# Tuning a nanobody against a cyclophilin-like domain

The target was a cyclophilin TM1367-like domain-containing protein from Alphaproteobacteria: MARIRFDFGSQTLDAILLDGPTAEAVAAALPFSAAVLTWGEEVYFEVPVKAAREPEARVVVTAGEIVYWPEGPAIAIGYGRTPISRDGEIRLAAPCNLFARAEGDVRTLATVAPGTRVTVTRLD

The starting binder was a nanobody: QLQLVESGGGLVQPGGSLRLSCEASGFTFRVLIDAWYRQAPGKQRELVAFISSDDDTDYADSVKGRFTISRDNAKNTVYLQMNSLRPEDTAIYYCAKVGLGRNLRLMIYWGKGTPVTVSS

Co-folded model of the target and the binder:
């Protein structure tokens, strides 16, 4: 299984790429870097990846699910409540494609400040 | 100036109905979601209903079948029709907009709130 690393400088998060056209598009664009934005307990950042919204795109995710937002285009990693969450859910601002699963605890992203540089690379 | 003004709240008996309105002015950003939230005394603010720019809707389980969110874009107004009201619906109701600003910055804007009391 293909693995990727999100390197935020002070910490990293590794993830496993899922099967599908979004994961393939992300892998083909690696490596890339961006400045992080936050929205509640979510980090997101613009990516040089073009992919269509998948039929299975979803608005609510669970911790560890990593998604692609076609209109950004952006990658988003929710680790808790956003400003529009109900009942402790991780709720995104738009339907997004699930393309990867985190291998580590995404709640560590709580320490990532807006403006932090993230670098995304392929691992073997 | 960006403003959201709620109206239509008040005191109503159980089983009654109210229609809340949220009139918007001064918006210059792309709106992704219009929503209604509520906050009961001693509780956290909770999402009640939302409507996306594509007219997809969702509701809290506690209000499904009783509340309807709608939007009139010509009037820049979002509505919450509340039917079959119960005492547990007593709260301050807030309208909100999720917008997309420059450089992908997501933002949420809140109205001041309108109180709703459901009591015999």
């Amino acid at each position: 299984m293909a693995r990727i690393r999100f390197d935020f400088g002070s910490q990293t998060l590794d993830a496993i790429l899922l099967d599908g056209p979004t994961a393939e598009a992300v892998a083909a664009a690696l490596p890339f870097s961006a400045a992080v934005l936050t929205w509640g307990e979510e980090v997101y950042f613009e990516v040089p990846v073009k992919a269509a919204r998948e039929p299975e795109a979803r608005v609510v995710v669970t911790a560890g699910e990593i998604v692609y937002w076609p209109e950004g285009p952006a990658i988003a990693i929710g680790y808790g409540r956003t400003p529009i969450s109900r009942d402790g859910e991780i709720r995104l601002a738009a339907p997004c494609n699930l393309f990867a699963r985190a291998e580590g605890d995404v709640r560590t992203l709580a320490t990532v400040a807006p403006g932090t540089r993230v670098t995304v690379t392929r691992l073997d | 100036q960006l403003q959201l003004v709620e109206s239509g709240g008040g005191l109503v008996q159980p089983g009654g109905s109210l229609r809340l309105s949220c009139e918007a002015s001064g918006f210059t950003f792309r709106v992704l979601i219009d929503a209604w939230y509520r906050q009961a005394p001693g509780k956290q603010r909770e999402l009640v209903a939302f409507i996306s720019s594509d007219d997809d809707t969702d509701y809290a389980d506690s209000v499904k079948g009783r509340f309807t969110i709608s939007r009139d874009n010509a009037k820049n107004t979002v509505y919450l029709q509340m039917n079959s009201l119960r005492p547990e619906d007593t709260a301050i109701y807030y309208c909100a907009k999720v917008g997309l600003g420059r450089n992908l910055r997501l933002m949420i804007y809140w109205g001041k709130g309108t109180p709703v009391t459901v009591s015999s």

Residues are numbered sequentially along each chain, not by an antibody scheme. All structures and binding outcomes here are computational predictions, with no assay behind them.

The site combined an aromatic patch on the target's strands (W39, Y44 and W69) with loops carrying E71, G72, P83, I84, R86 and R91. The nanobody's CDR3 loop met the aromatic patch with V98, L100, L104 and L106, while its CDR2 faced the two arginines.

## Step 1: D58K/L104Y/L106W

For the D58K/L104Y/L106W variant, predicted affinity fell sharply against the starting design. Binder D58 had formed salt bridges with target R86 and R91, and both leucines had made backbone hydrogen bonds to target Y44. No reliable pose emerged, so charge repulsion and crowding by the larger rings were only plausible explanations.

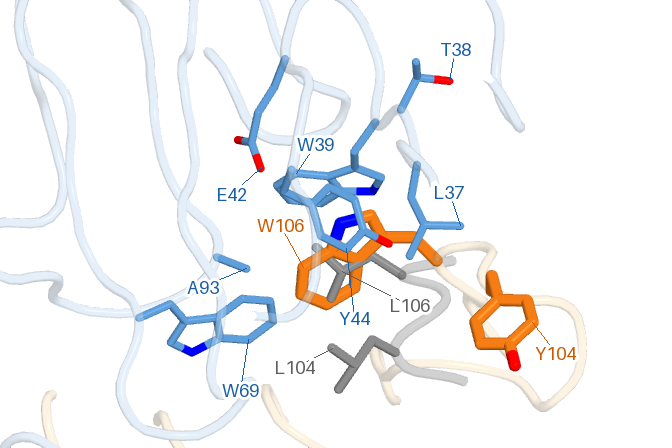
L106W and L104Y near target W39, Y44 and W69, with old side chains in gray, new ones in orange and target residues in blue. The close-ups each come from a single predicted structure, whose polar contacts are dashed; the discussion ignores those that don't recur across predictions.

## Step 2: D58Q/L106I

Predicted binding after D58Q/L106I deteriorated. The pose shifted, and binder Q58 traded the salt bridges for hydrogen bonds to the backbone of target P55 and A57. Binder I106 still lay against the aromatic patch but lost the backbone bond to target Y44. Either loss could have mattered.

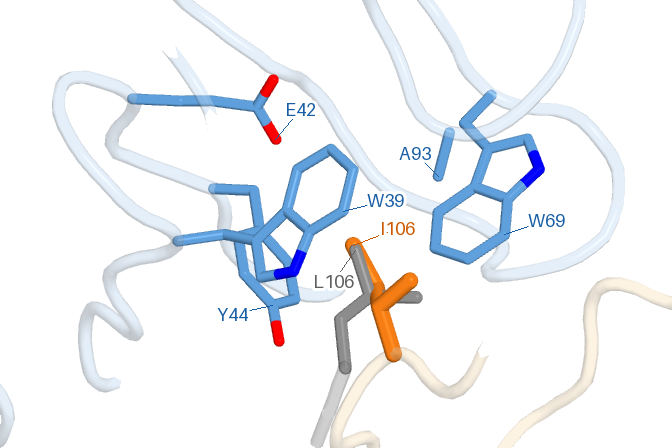
L106I among target W39, Y44, W69 and A93.

## Step 3: L32F

With L32F, the complex was expected to be about as stable as before. In CDR1, the leucine had only grazed target W69 and A93, whereas phenylalanine rested against W69 and E71. The added contact brought no clear benefit, and the starting design remained the running best.

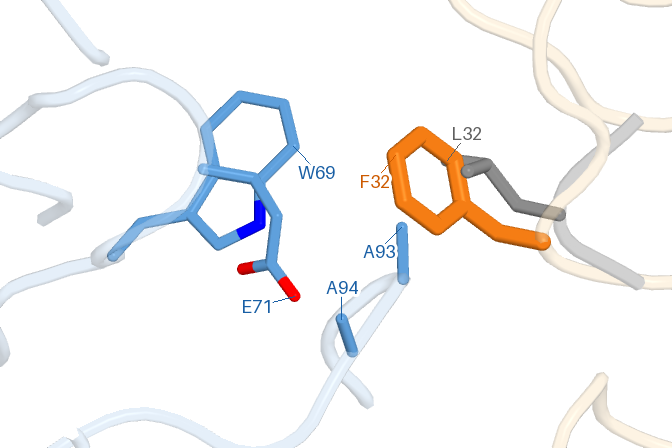
L32F beside target W69, E71 and A93.

## Step 4: D58N/L100Q

For D58N/L100Q, computed affinity improved, making this the running best. Binder N58 replaced the salt bridges with a hydrogen bond to target R86, and Q100 kept the leucine's contact with target W69. Binder I33 and L47 also settled against target I84. The salt bridges from position 58 seemed dispensable, though neither mutation could be credited alone.

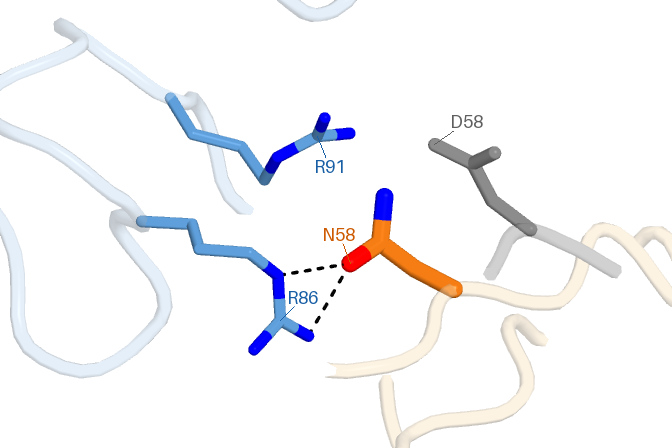
D58N with target R86 and R91.

## Step 5: N58R/Y59F/L106M

Modelled binding after N58R/Y59F/L106M deteriorated badly. Binder R58 put a positive charge near target R91, a likely source of repulsion. Binder M106 held the aromatic patch but lost target A93, while F59 gained a backbone hydrogen bond to target R86.

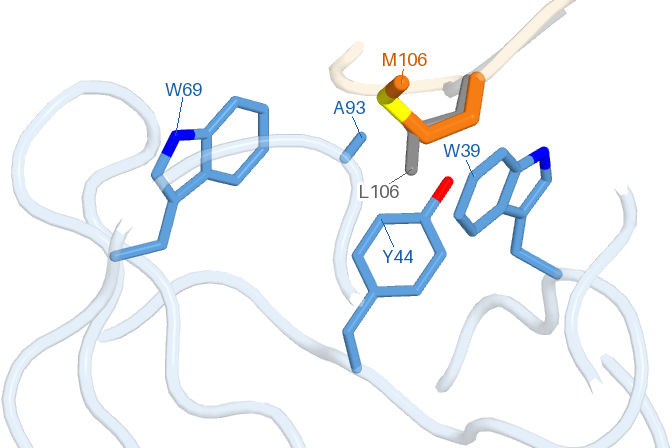
L106M among target W39, Y44, W69 and A93.

## Step 6: L32K/R105G/I108A

With L32K/R105G/I108A, the complex was predicted to be far less stable. Binder L32 and R105 had made only glancing contacts, while I108 had leaned on target P83. Alanine may have given up that packing and glycine may have loosened CDR3, but there was no trustworthy pose to check.

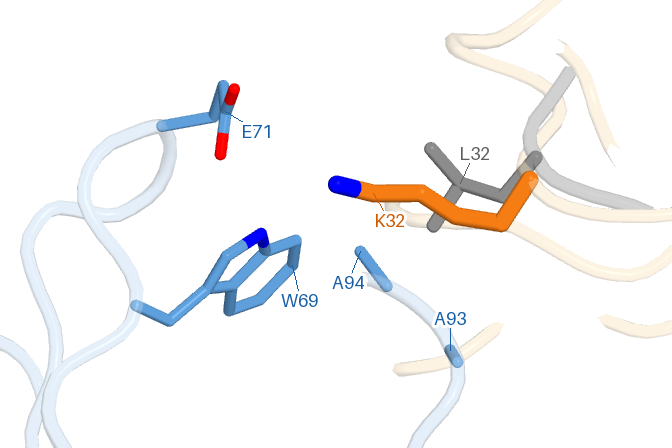
L32K laid onto the earlier design's pose, near target W69, E71 and A93.

## Step 7: L104P

For L104P, predicted affinity held steady, and the running best stayed unchanged. Proline kept the leucine's contacts, by now with target L37, Y44, E46, W69, G72 and A74. It has no backbone NH, and the hydrogen bond to target Y44 disappeared. Possibly offsetting this, binder D61 gained a salt bridge with target R86, and binder Q100 a hydrogen bond to the backbone of target E71.

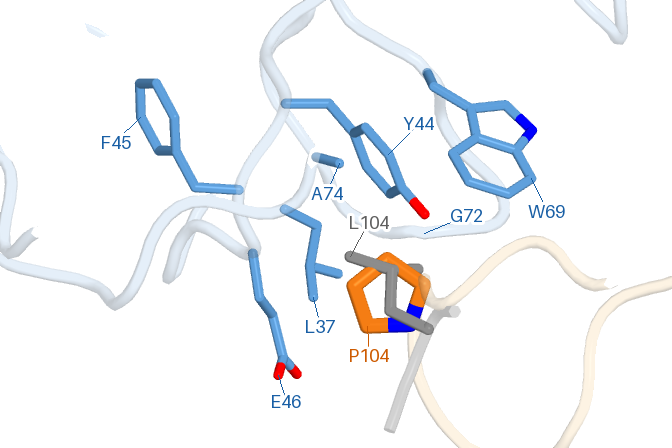
L104P surrounded by target Y44, E46, W69 and A74.

## Step 8: S53D/N103G/L104P

Computed binding after S53D/N103G/L104P improved greatly, and all three mutations entered the running best. Binder P104 nestled against target Y44, E46, W69, G72 and A74, and the new bonds from step 7 returned. Binder D53, like the serine, made no lasting contact, and position 103 went from brushing target L37 to brushing G72.

Since proline alone had been neutral, the gain apparently needed at least one of the other mutations. The contacts did not explain why, though glycine's backbone freedom may have helped the loop accommodate a rigid proline.

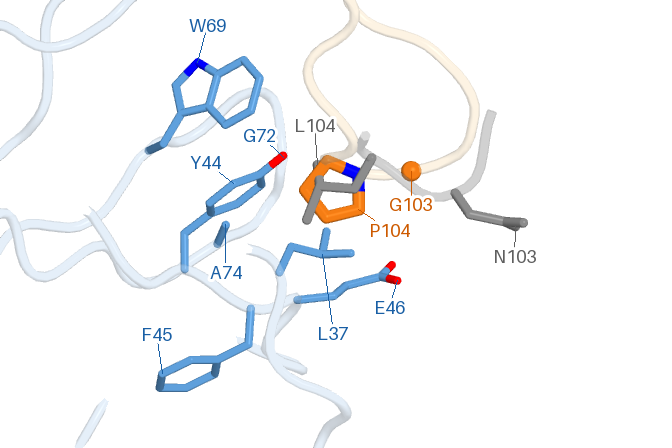
L104P and N103G near target L37, Y44, W69 and G72.

## Step 9: F50R/P104W

With F50R/P104W, the complex was expected to be much less stable. Binder F50 had lain against target I84 and R91, so arginine risked repulsion there, and tryptophan was probably too large for the proline's niche. The variant could not be placed with confidence, leaving both ideas tentative.

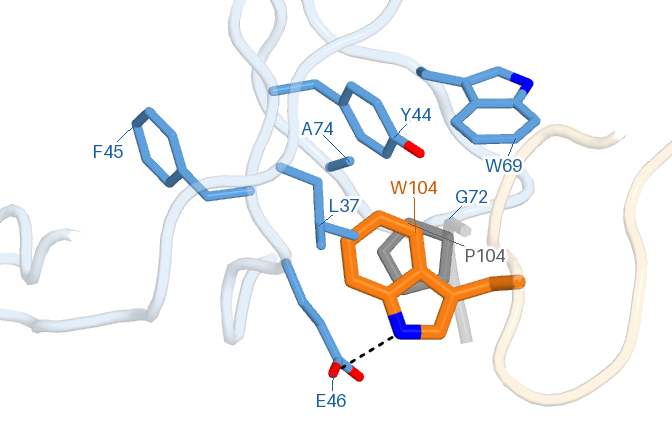
P104W with target Y44, E46, W69 and A74.

## Step 10: F50S/G103H/R105L

For F50S/G103H/R105L, modelled affinity declined. Binder H103 gained hydrogen bonds to the backbone of target E71 and G72, and L105 touched target L37 as the arginine had. The small serine, however, lost the phenyl ring's contacts with target I84 and R91, which may have outweighed the new bonds.

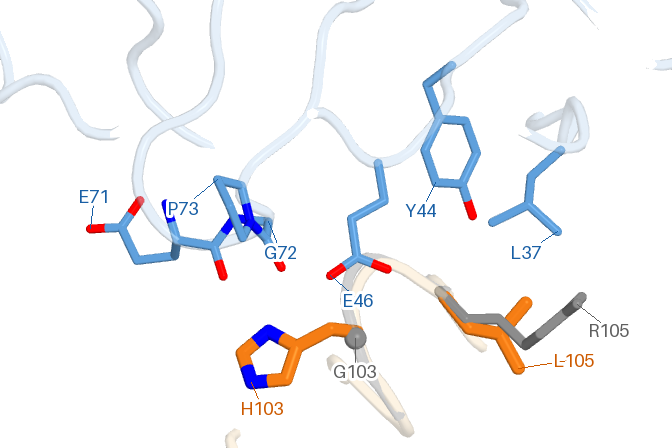
G103H and R105L near target L37, E71 and G72.

## Step 11: L32F

Predicted binding after L32F deteriorated this time. Leucine now already touched target W69. Phenylalanine added target E71 and A94, and binder R30 formed a salt bridge with E71, but binder P104 lost target W69 and A74. A mutation tolerated in step 3 seemed to compete with the remodelled CDR3.

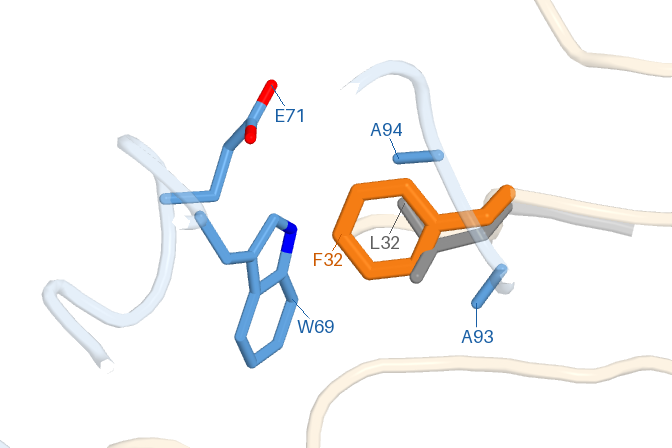
L32F beside target W69, E71 and A94.

## Step 12: I33L/P104T/I108L

With I33L/P104T/I108L, the modelled complex was far less stable. Binder L33 stayed on target I84, but T104 only skimmed the proline's niche, and L108 hardly reached target P83. Binder F50 also lost target I84. Looser packing in several places was the likely cost.

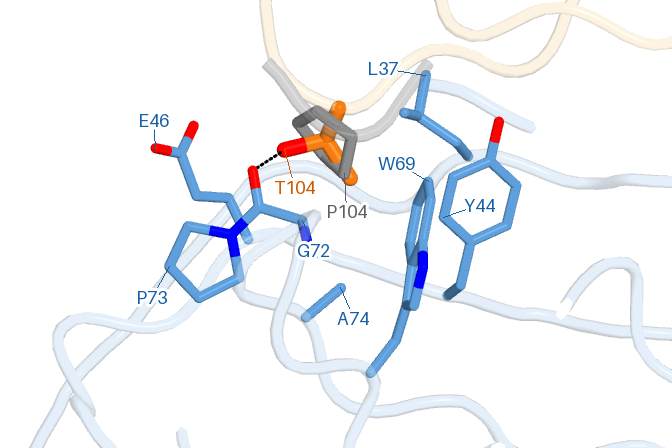
P104T with target Y44, E46, W69 and G72.

## Step 13: I108D

For I108D, predicted affinity improved, and the variant became the running best. Isoleucine had rested on target P83, whereas aspartate formed a hydrogen bond with target W39. Tryptophan's ring NH is a donor and a carboxylate is a good acceptor, so this pairing plausibly explained the gain.

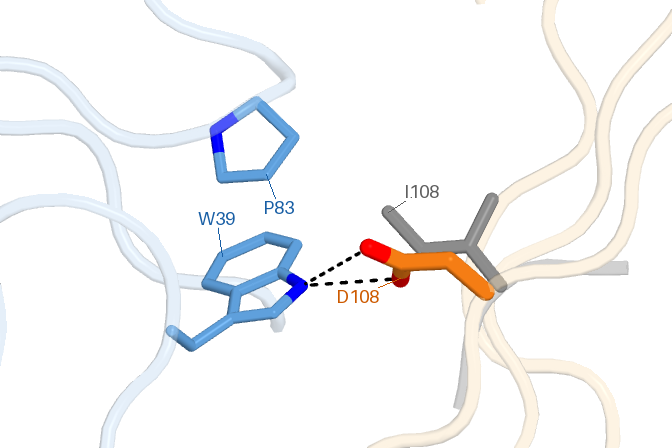
I108D with target W39 and P83.

## Step 14: P104A

Computed binding after P104A deteriorated sharply. Of the proline's broad contacts, alanine kept just a faint touch on target E46, and binder N58 lost its hydrogen bond to target R86. This single mutation showed how much the design relied on the proline, probably for both packing and loop shape.

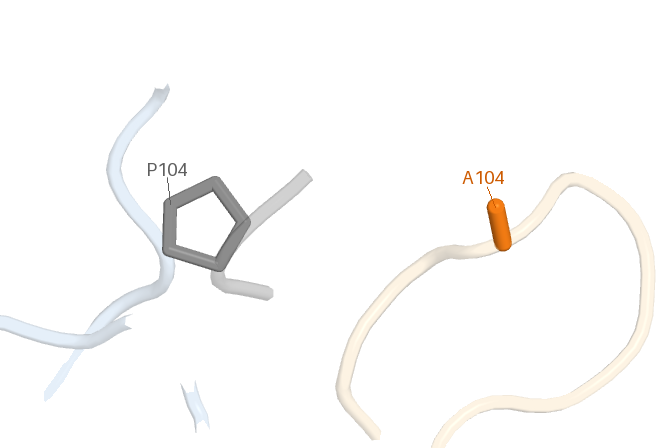
P104A, with the old binder laid onto the new pose and no target residue close enough to draw.

## Step 15: G99A/Q100L/P104L

With G99A/Q100L/P104L, the complex was predicted to be less stable. Binder L104 regained the backbone bond to target Y44 but packed only against E46 and G72. Binder L100 kept target W69 while losing the hydrogen bond to E71, and position 99 had no steady contact either way. Narrower packing and the missing glutamine amide may both have contributed.

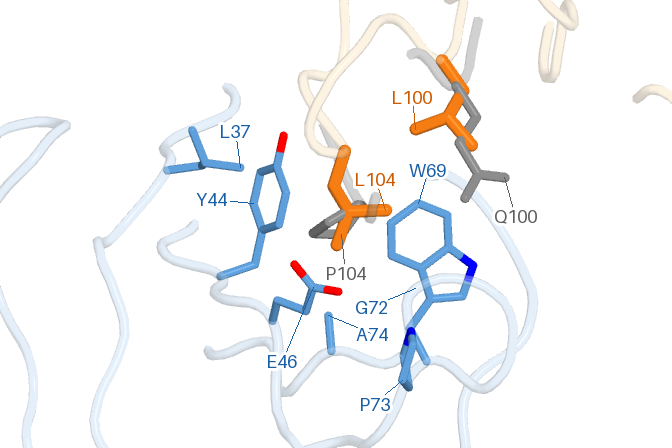
P104L and Q100L near target Y44, E46, W69 and G72.

## Step 16: Y59F/Q100F

For Y59F/Q100F, computed affinity declined. Binder F59 preserved the backbone bond to target R86. Binder F100 lay against target W69 and E71 but could not make glutamine's hydrogen bond, and binder P104 lost target Y44 and A74. The contacts thus pointed toward position 100, without isolating it.

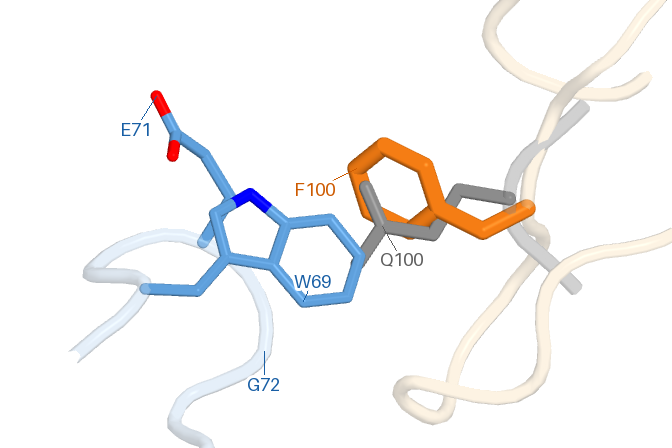
Q100F beside target W69, E71 and G72.

## Step 17: Y59I

Predicted binding after Y59I remained comparable, and the running best kept its tyrosine. This position bonded to target R86 through its backbone, which isoleucine also did, so the side chain appeared to matter little.

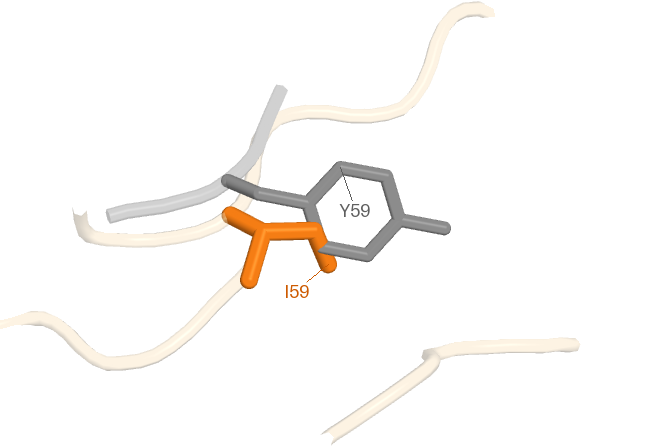
Y59I, with no target residue close enough to draw.

## Step 18: Q100L/P104L/D108M

With Q100L/P104L/D108M, the complex was expected to be far less stable. The leucines behaved as in step 15, and binder M108 exchanged the hydrogen bond to target W39 for contact with P83. Binder L32 and F50 also lost target W69 and I84, respectively. These losses probably added up.

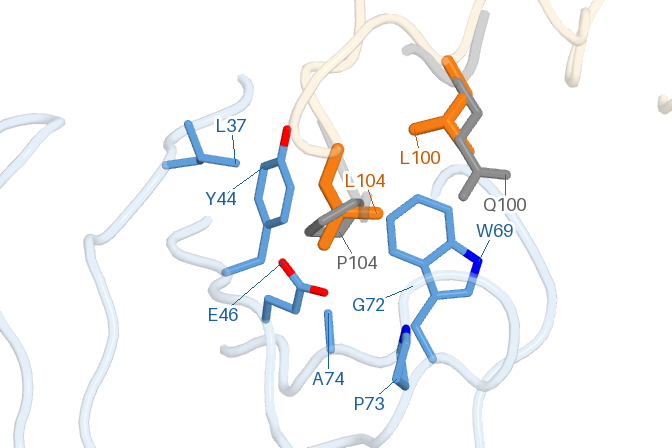
P104L and Q100L among target Y44, E46, W69 and G72.

## The final design

The best design overall came from step 13 and carried S53D/D58N/L100Q/N103G/L104P/I108D. It had a confidently modelled interface and was predicted to bind far better than the start.

Its sequence was: QLQLVESGGGLVQPGGSLRLSCEASGFTFRVLIDAWYRQAPGKQRELVAFISDDDDTNYADSVKGRFTISRDNAKNTVYLQMNSLRPEDTAIYYCAKVGQGRGPRLMDYWGKGTPVTVSS

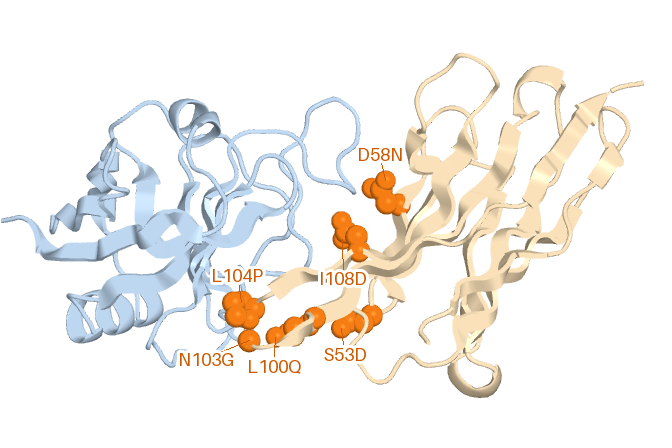
The final complex, with the target in pale blue, the binder in pale orange and side chains that differ from the start as orange spheres.

## What this target wants from a binder

The predictions favored a CDR3 fitted closely to the target's aromatic patch. Binder L106 covered target W39, Y44, W69 and A93 and made a backbone bond to Y44. Binder P104 filled the neighboring niche, though it brought a gain only in the company of G103 and D53.

Around that core, they favored polar partners: binder D108 for target W39, Q100 for the backbone of target E71, and N58 for target R86. Of these, only D108 was isolated by a single mutation. Binder I33, L47 and F50 supplied hydrophobic cover for target I84, while binder Y37 bonded to the backbone of target P83 and binder D61 paired with target R86.

The predictions disfavored alanine at binder position 104 and, once CDR3 had been remodelled, phenylalanine at 32. Less certainly, since the mutations came in groups, they argued against other replacements of P104, replacing L106 or F50, and putting positive charge at 50 or 58 beside the target's arginines.